Researcher: What is the target, and what is its site like?

Modeller: It is a pyridoxamine 5'-phosphate oxidase N-terminal domain-containing protein from the Terrabacteria group. The site combines nonpolar and aromatic side chains with charged neighbours. All structures and outcomes here are computed predictions, untested by experiment.

Researcher: The target sequence is MPRSLTEPERQAFLAEPRLGVLSVAADDGRPPTIVPVWHHYEPGGDLSFYSHARGRKTGLIERAGAVSFVVKDDAPPYKYVAVEGSLVRTDRPPSADQLAAIARRYLPEDQVQGYVAAELENDLVVYAIRPDRWLSADFGDEDA

The starting minibinder is GLTEDEYDARLLAADGGADPELDAQETLALAVDFYVKEMGYPKYTDMSSAEFEMVQRLAERLREYLRSQ

Folding the sequences together gives this model.
Amino acid sequence: MPRSLTEPERQAFLAEPRLGVLSVAADDGRPPTIVPVWHHYEPGGDLSFYSHARGRKTGLIERAGAVSFVVKDDAPPYKYVAVEGSLVRTDRPPSADQLAAIARRYLPEDQVQGYVAAELENDLVVYAIRPDRWLSADFGDEDA
Amino acid sequence: GLTEDEYDARLLAADGGADPELDAQETLALAVDFYVKEMGYPKYTDMSSAEFEMVQRLAERLREYLRSQ
């Protein structure tokens, strides 16, 4: 049977640069919208990600005021951490520092400044999500 | 003027009723993840600058192709 992660374990797992999946409730009879996003998280803090400022996803996030987010390992030992969280901050436009804090987790450091400068030419938003509930499982390796 | 919901509905209708594809950041995020895992790198930051630039260009071209269909 899988075990739940401890609070420091799940926070550390979410803090690692993994590709997470965001889900937000729809309000038009369609199933929830689900998309991969780059994220930033520090233990004890809020989860952040950025998006284009206009579109279906951003409208749904702001109307729902809540999202679900999950990260997992892709290889044994398998684990996942999911959060259900409340939208607590919307930054329009975001700062270069906010985008850099996200991007440096996913691309070479010497590309970060140029990538952020190019992204800031777009109309972007950064959302901050307070983790309200945590779900997790560590499936572990079976003992031989 | 259109609300954000009406704007979204018009974009979906223009695409023949299908949900919009992933946006450029979402597409890049998947491409980077696929590439890093295919190469067996333990970290995303193990990509060289040249590798990231290549992945970025491929993600852009793929997204452009899919939107033209």

Names like W38 mean target residues, while "positions" belong to the binder.

The first mutant has E to D at position 26 and M to A at position 47. The glutamate touches V35 and P36 and pairs with K57; the methionine touches P108. Positive, negative or null for affinity?

Modeller: Strongly negative, by prediction. No reliable pose emerges, so contacts cannot assign blame.

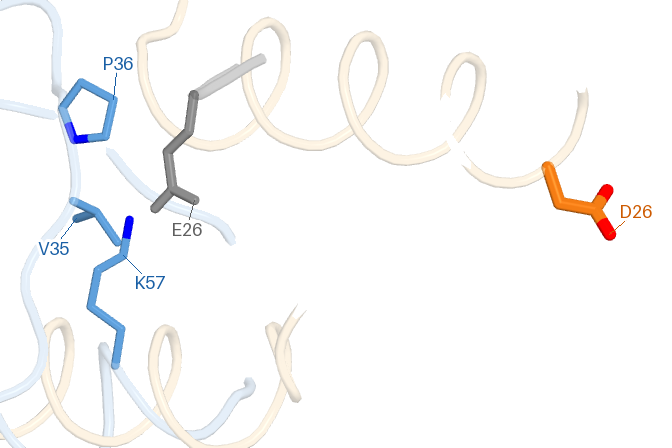
E to D at position 26, overlaid on the earlier pose near V35, P36 and K57, with the old side chain gray, the new orange and target residues blue. Throughout, dashed lines are the polar contacts of just the one model drawn; the discussion ignores those that don't recur across predictions.

Researcher: Take D to N at position 5, off the interface, and Q to I at position 25, which rests on Y50. Is this a stronger binder?

Modeller: No, it is predicted to be far weaker, with no dependable placement. Losing the polar amide at position 25 may matter, but neither edit is isolated.

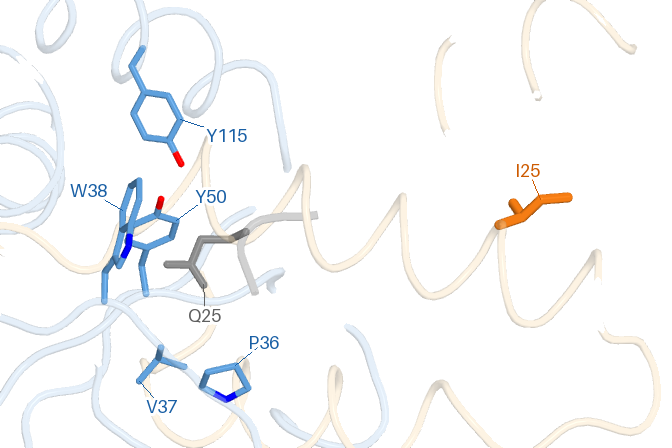
Q to I at position 25, overlaid near W38, Y50 and Y115.

Researcher: How is binding favourability affected by A to D at position 24, which grazes H52, plus E to D at position 26, K57's partner?

Modeller: It is predicted to fall. Position 24 still grazes H52. Position 26 keeps its salt bridge but leaves V35 and P36, perhaps because aspartate is shorter.

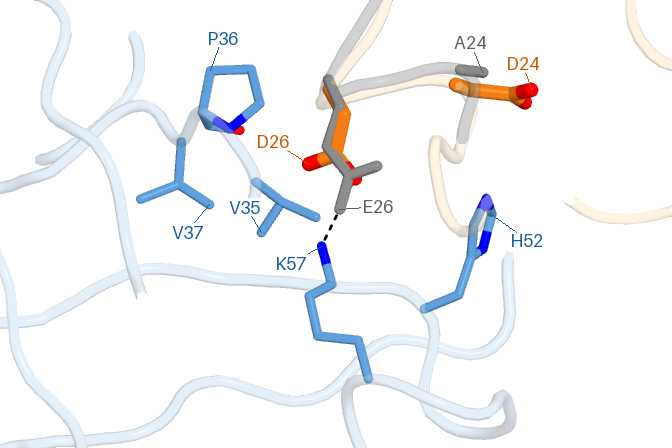
A to D at position 24 and E to D at position 26, with V35, P36, H52 and K57.

Researcher: Could E to A at position 4, off the interface, and L to A at position 22, against V35 and P36, tighten the hold?

Modeller: No, the modelled hold stays similar. Neither alanine makes steady contact, so the loop leucine seems dispensable.

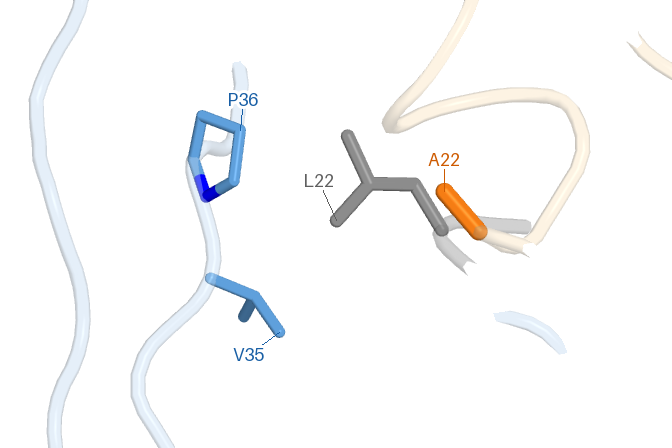
L to A at position 22, with V35 and P36.

Researcher: Position 28 lies against W38 and Y115, and position 37 pairs with D74. Do L to I at the former and K to Q at the latter weaken binding?

Modeller: Yes, weaker binding is expected. The Y115 contact and the salt bridge disappear, and either loss could be responsible.

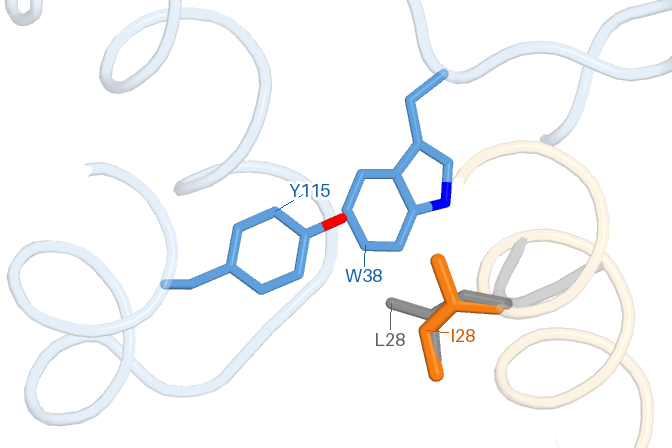
L to I at position 28, with W38 and Y115.

Researcher: Rate Y to S at position 7, which only brushes R54.

Modeller: Null for predicted affinity. Serine makes no steady contact, but there was probably little to lose.

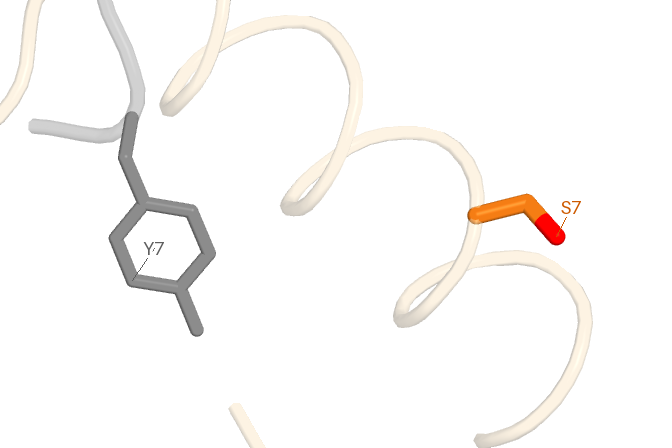
Y to S at position 7, with no target residue close by.

Researcher: Is the mutant with only A to D at position 24, beside H52, a stronger binder?

Modeller: Yes, predicted stronger, and it replaces the starting design as the running best. The carboxylate hydrogen-bonds to H52, which alanine's methyl cannot, plausibly explaining the gain. That implicates position 26 in the earlier pairing's setback.

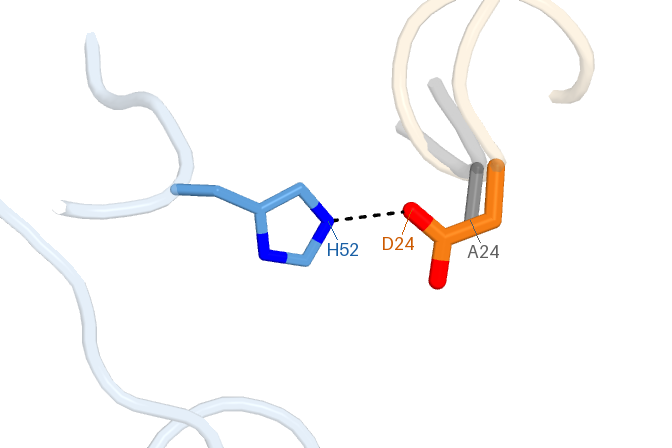
A to D at position 24, with H52.

Researcher: How does favourability respond to R to A at position 10, off the interface, with M to A at position 47, on P108?

Modeller: It drops sharply in the prediction. The pose is too uncertain to show why.

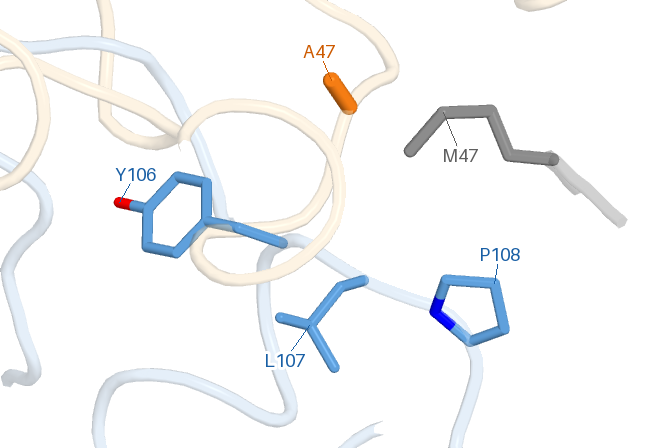
M to A at position 47, overlaid near Y106, L107 and P108.

Researcher: Could D to F at position 8, without steady contact, and E to D at position 26, touching V35, P36 and K57, tighten the hold?

Modeller: Yes, the modelled hold tightens, and both edits carry forward. Position 26 keeps V35 and K57, and the glutamate at position 21 gains a salt bridge to R30. Only the phenylalanine separates this from the earlier double-aspartate mutant, so it appears to help, though it has no steady contact to explain how.

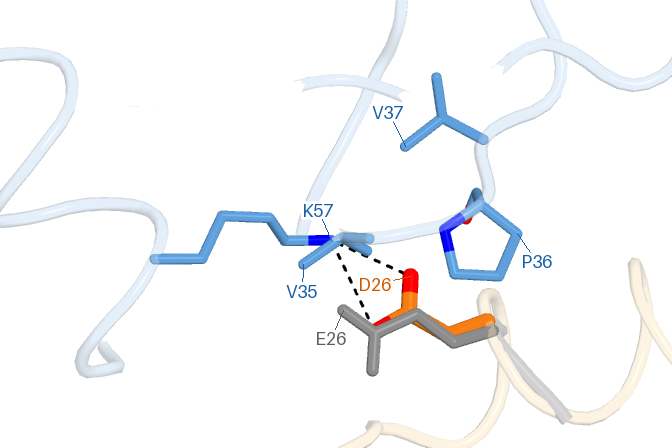
E to D at position 26, with V35, P36 and K57.

Researcher: Position 45 skims R104, R105 and L107; position 52 sits on L107, P108 and Q111. Do T to V and F to L, respectively, weaken binding?

Modeller: Yes, as modelled. Valine settles on L107, but leucine misses P108, and position 53 loses its hydrogen bond to Q111. The broad ring may fit better, though either edit could contribute.

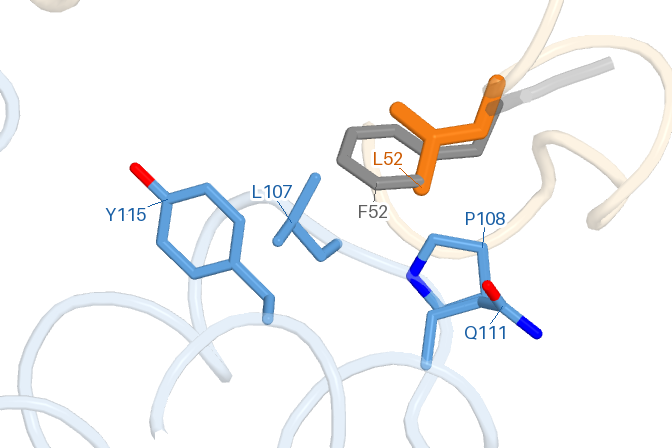
F to L at position 52, with L107, P108 and Q111.

Researcher: Rate D to H at position 15, off the interface, with D to E at position 26, now touching V35 and K57.

Modeller: Positive for predicted affinity, making this the running best. Histidine has no steady contact, while glutamate regains P36. Position 25 adds S51, H52 and a hydrogen bond to E119, although position 23 loses its K57 salt bridge. Longer reach may help, but the edits cannot be separated.

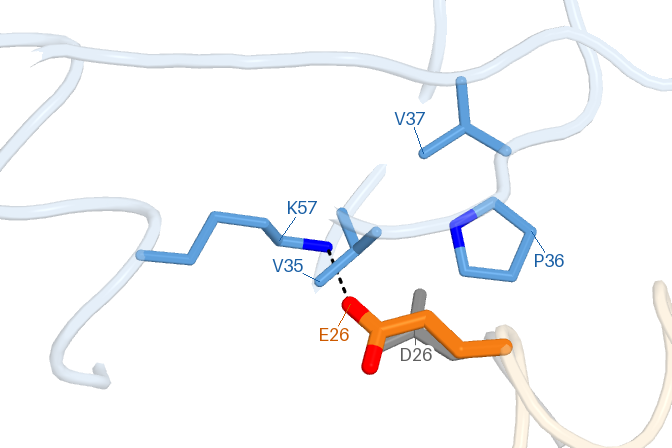
D to E at position 26, with V35, P36 and K57.

Researcher: Is binding stronger with L to R at position 28, against W38 and Y115, and E to R at position 53, hydrogen-bonded to Q111?

Modeller: No, it is predicted to be similar. Position 28 keeps both rings, hydrogen-bonds to Y115 and pairs with E119, while position 53 loses its bond. Gains and losses may cancel.

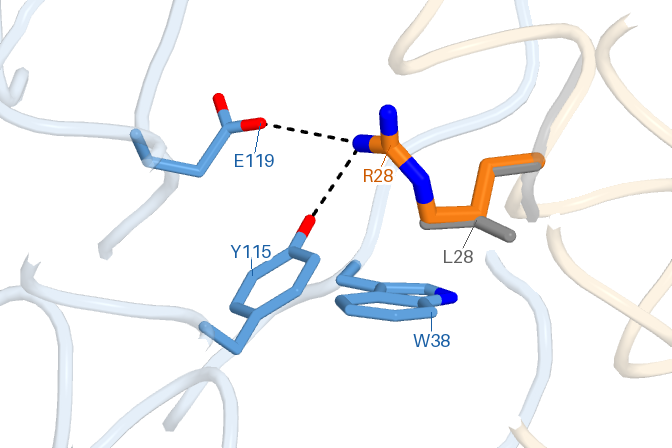
L to R at position 28, with W38, Y115 and E119.

Researcher: What does A to D at position 29, which rests on W38, do to favourability?

Modeller: Computed favourability plunges, leaving no trustworthy pose. Probably a larger, charged group cannot fit there and stay hydrated.

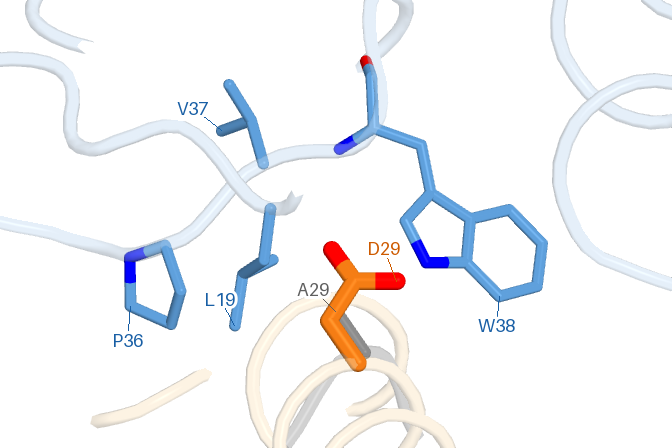
A to D at position 29, overlaid near L19, P36 and W38.

Researcher: Could L to M at position 28, on W38 and Y115, give a tighter hold?

Modeller: No, a similar one is expected. Methionine keeps only W38, while position 52 picks up Y115, perhaps compensating.

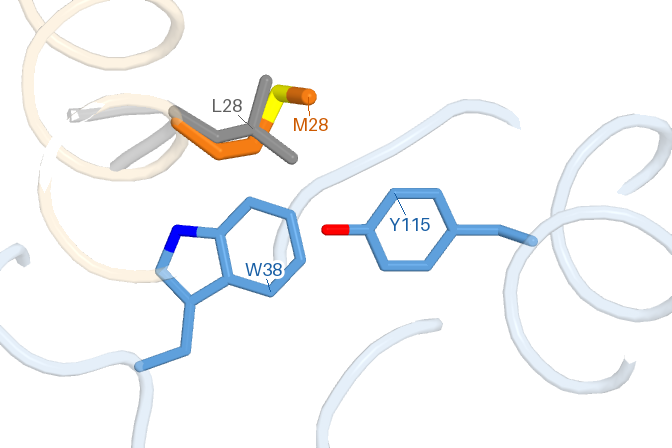
L to M at position 28, with W38 and Y115.

Researcher: Position 23 touches H52; position 49 hydrogen-bonds to D110 and touches Q111. Do D to Y and S to H, respectively, weaken binding?

Modeller: Yes, it is predicted to weaken. Tyrosine adds K57 contact and hydrogen bonds to T58 and the R54 backbone, while histidine bonds to Q111 instead of D110. Losses elsewhere, including the R30 salt bridge, may outweigh these additions.

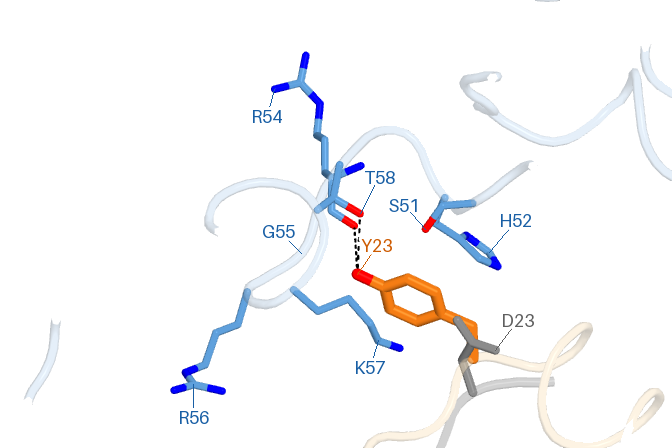
D to Y at position 23, with H52, R54, K57 and T58.

Researcher: Rate L to K at position 28, where leucine meets W38 and Y115.

Modeller: Null, the prediction says. Lysine retains both, hydrogen-bonds to Y115 and pairs with E119. The cost of stripping water from the charges may offset those bonds.

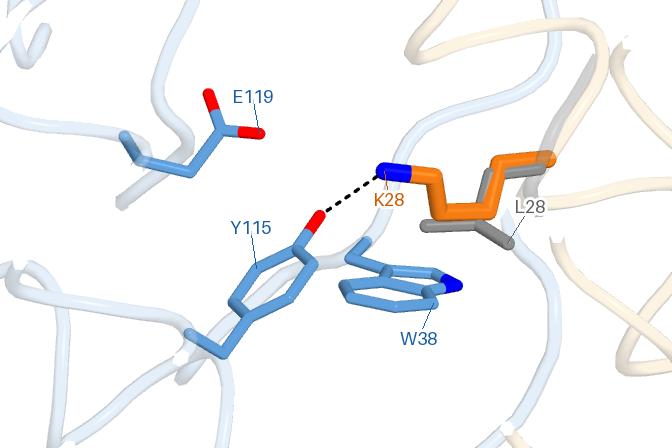
L to K at position 28, with W38, Y115 and E119.

Researcher: Is binding stronger with A to E at position 9, off the interface, and M to A at position 47, on P108?

Modeller: No, about equal as modelled. Glutamate makes no steady contact and alanine hardly reaches P108. The methionine seems dispensable here, so the earlier collapses may reflect the accompanying edits or the different background.

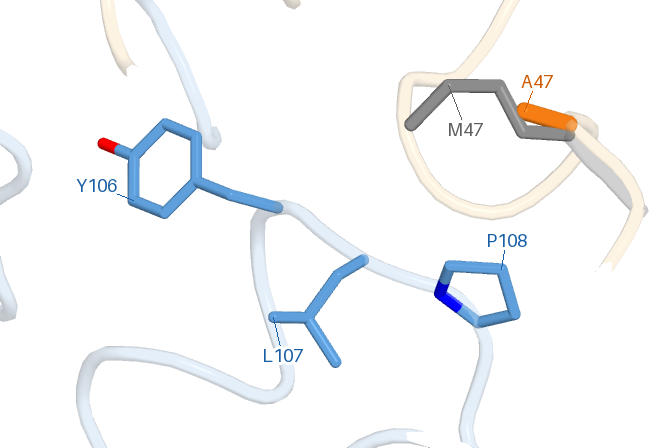
M to A at position 47, with Y106, L107 and P108.

Researcher: How is favourability affected by L to K at position 12, which lacks steady contact?

Modeller: It is predicted to be unaffected, probably because lysine also stays off the target.

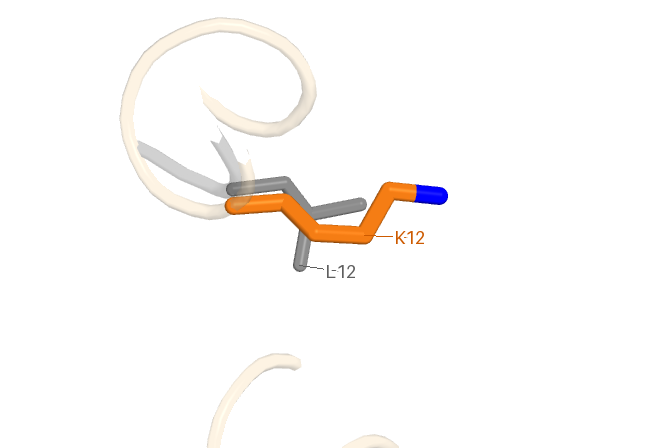
L to K at position 12, with no target residue close by.

Researcher: Could E to A at position 26, touching V35, P36 and K57, and M to R at position 47, on P108, tighten the hold?

Modeller: No, the modelled hold is far looser. Arginine keeps P108 and bonds to the Y106 backbone, but alanine retains only P36, and position 53 loses its Q111 bond. The missing K57 salt bridge is a plausible cause, though not isolated.

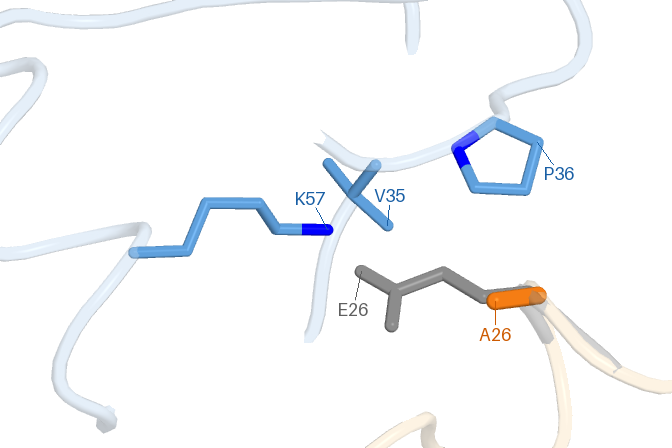
E to A at position 26, with V35, P36 and K57.

Researcher: Which design is best overall?

Modeller: The one with D to F at position 8, D to H at position 15 and A to D at position 24, with glutamate restored at position 26. It is predicted to bind far better than the start, with a confident interface: GLTEDEYFARLLAAHGGADPELDDQETLALAVDFYVKEMGYPKYTDMSSAEFEMVQRLAERLREYLRSQ

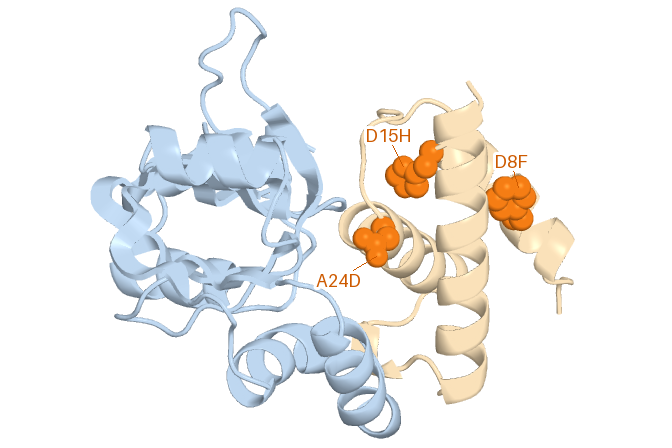
The final complex, target pale blue and binder pale orange, with side chains that differ from the start as orange spheres.

Researcher: What does this target want from a binder?

Modeller: The predictions favor a second helix with aspartate at position 24 for H52, an acid at position 26 for K57, and a small alanine at position 29 against W38. Position 28 accepts leucine, methionine or a long basic side chain. Paired edits suggest, less firmly, keeping glutamine at position 25, lysine at position 37 for D74, and phenylalanine at position 52 on L107 and P108.

They argue against aspartate at position 29 and, tentatively, against removing the acid at position 26 or enlarging positions 23 and 49 together. Extra contacts alone do not ensure better predicted binding.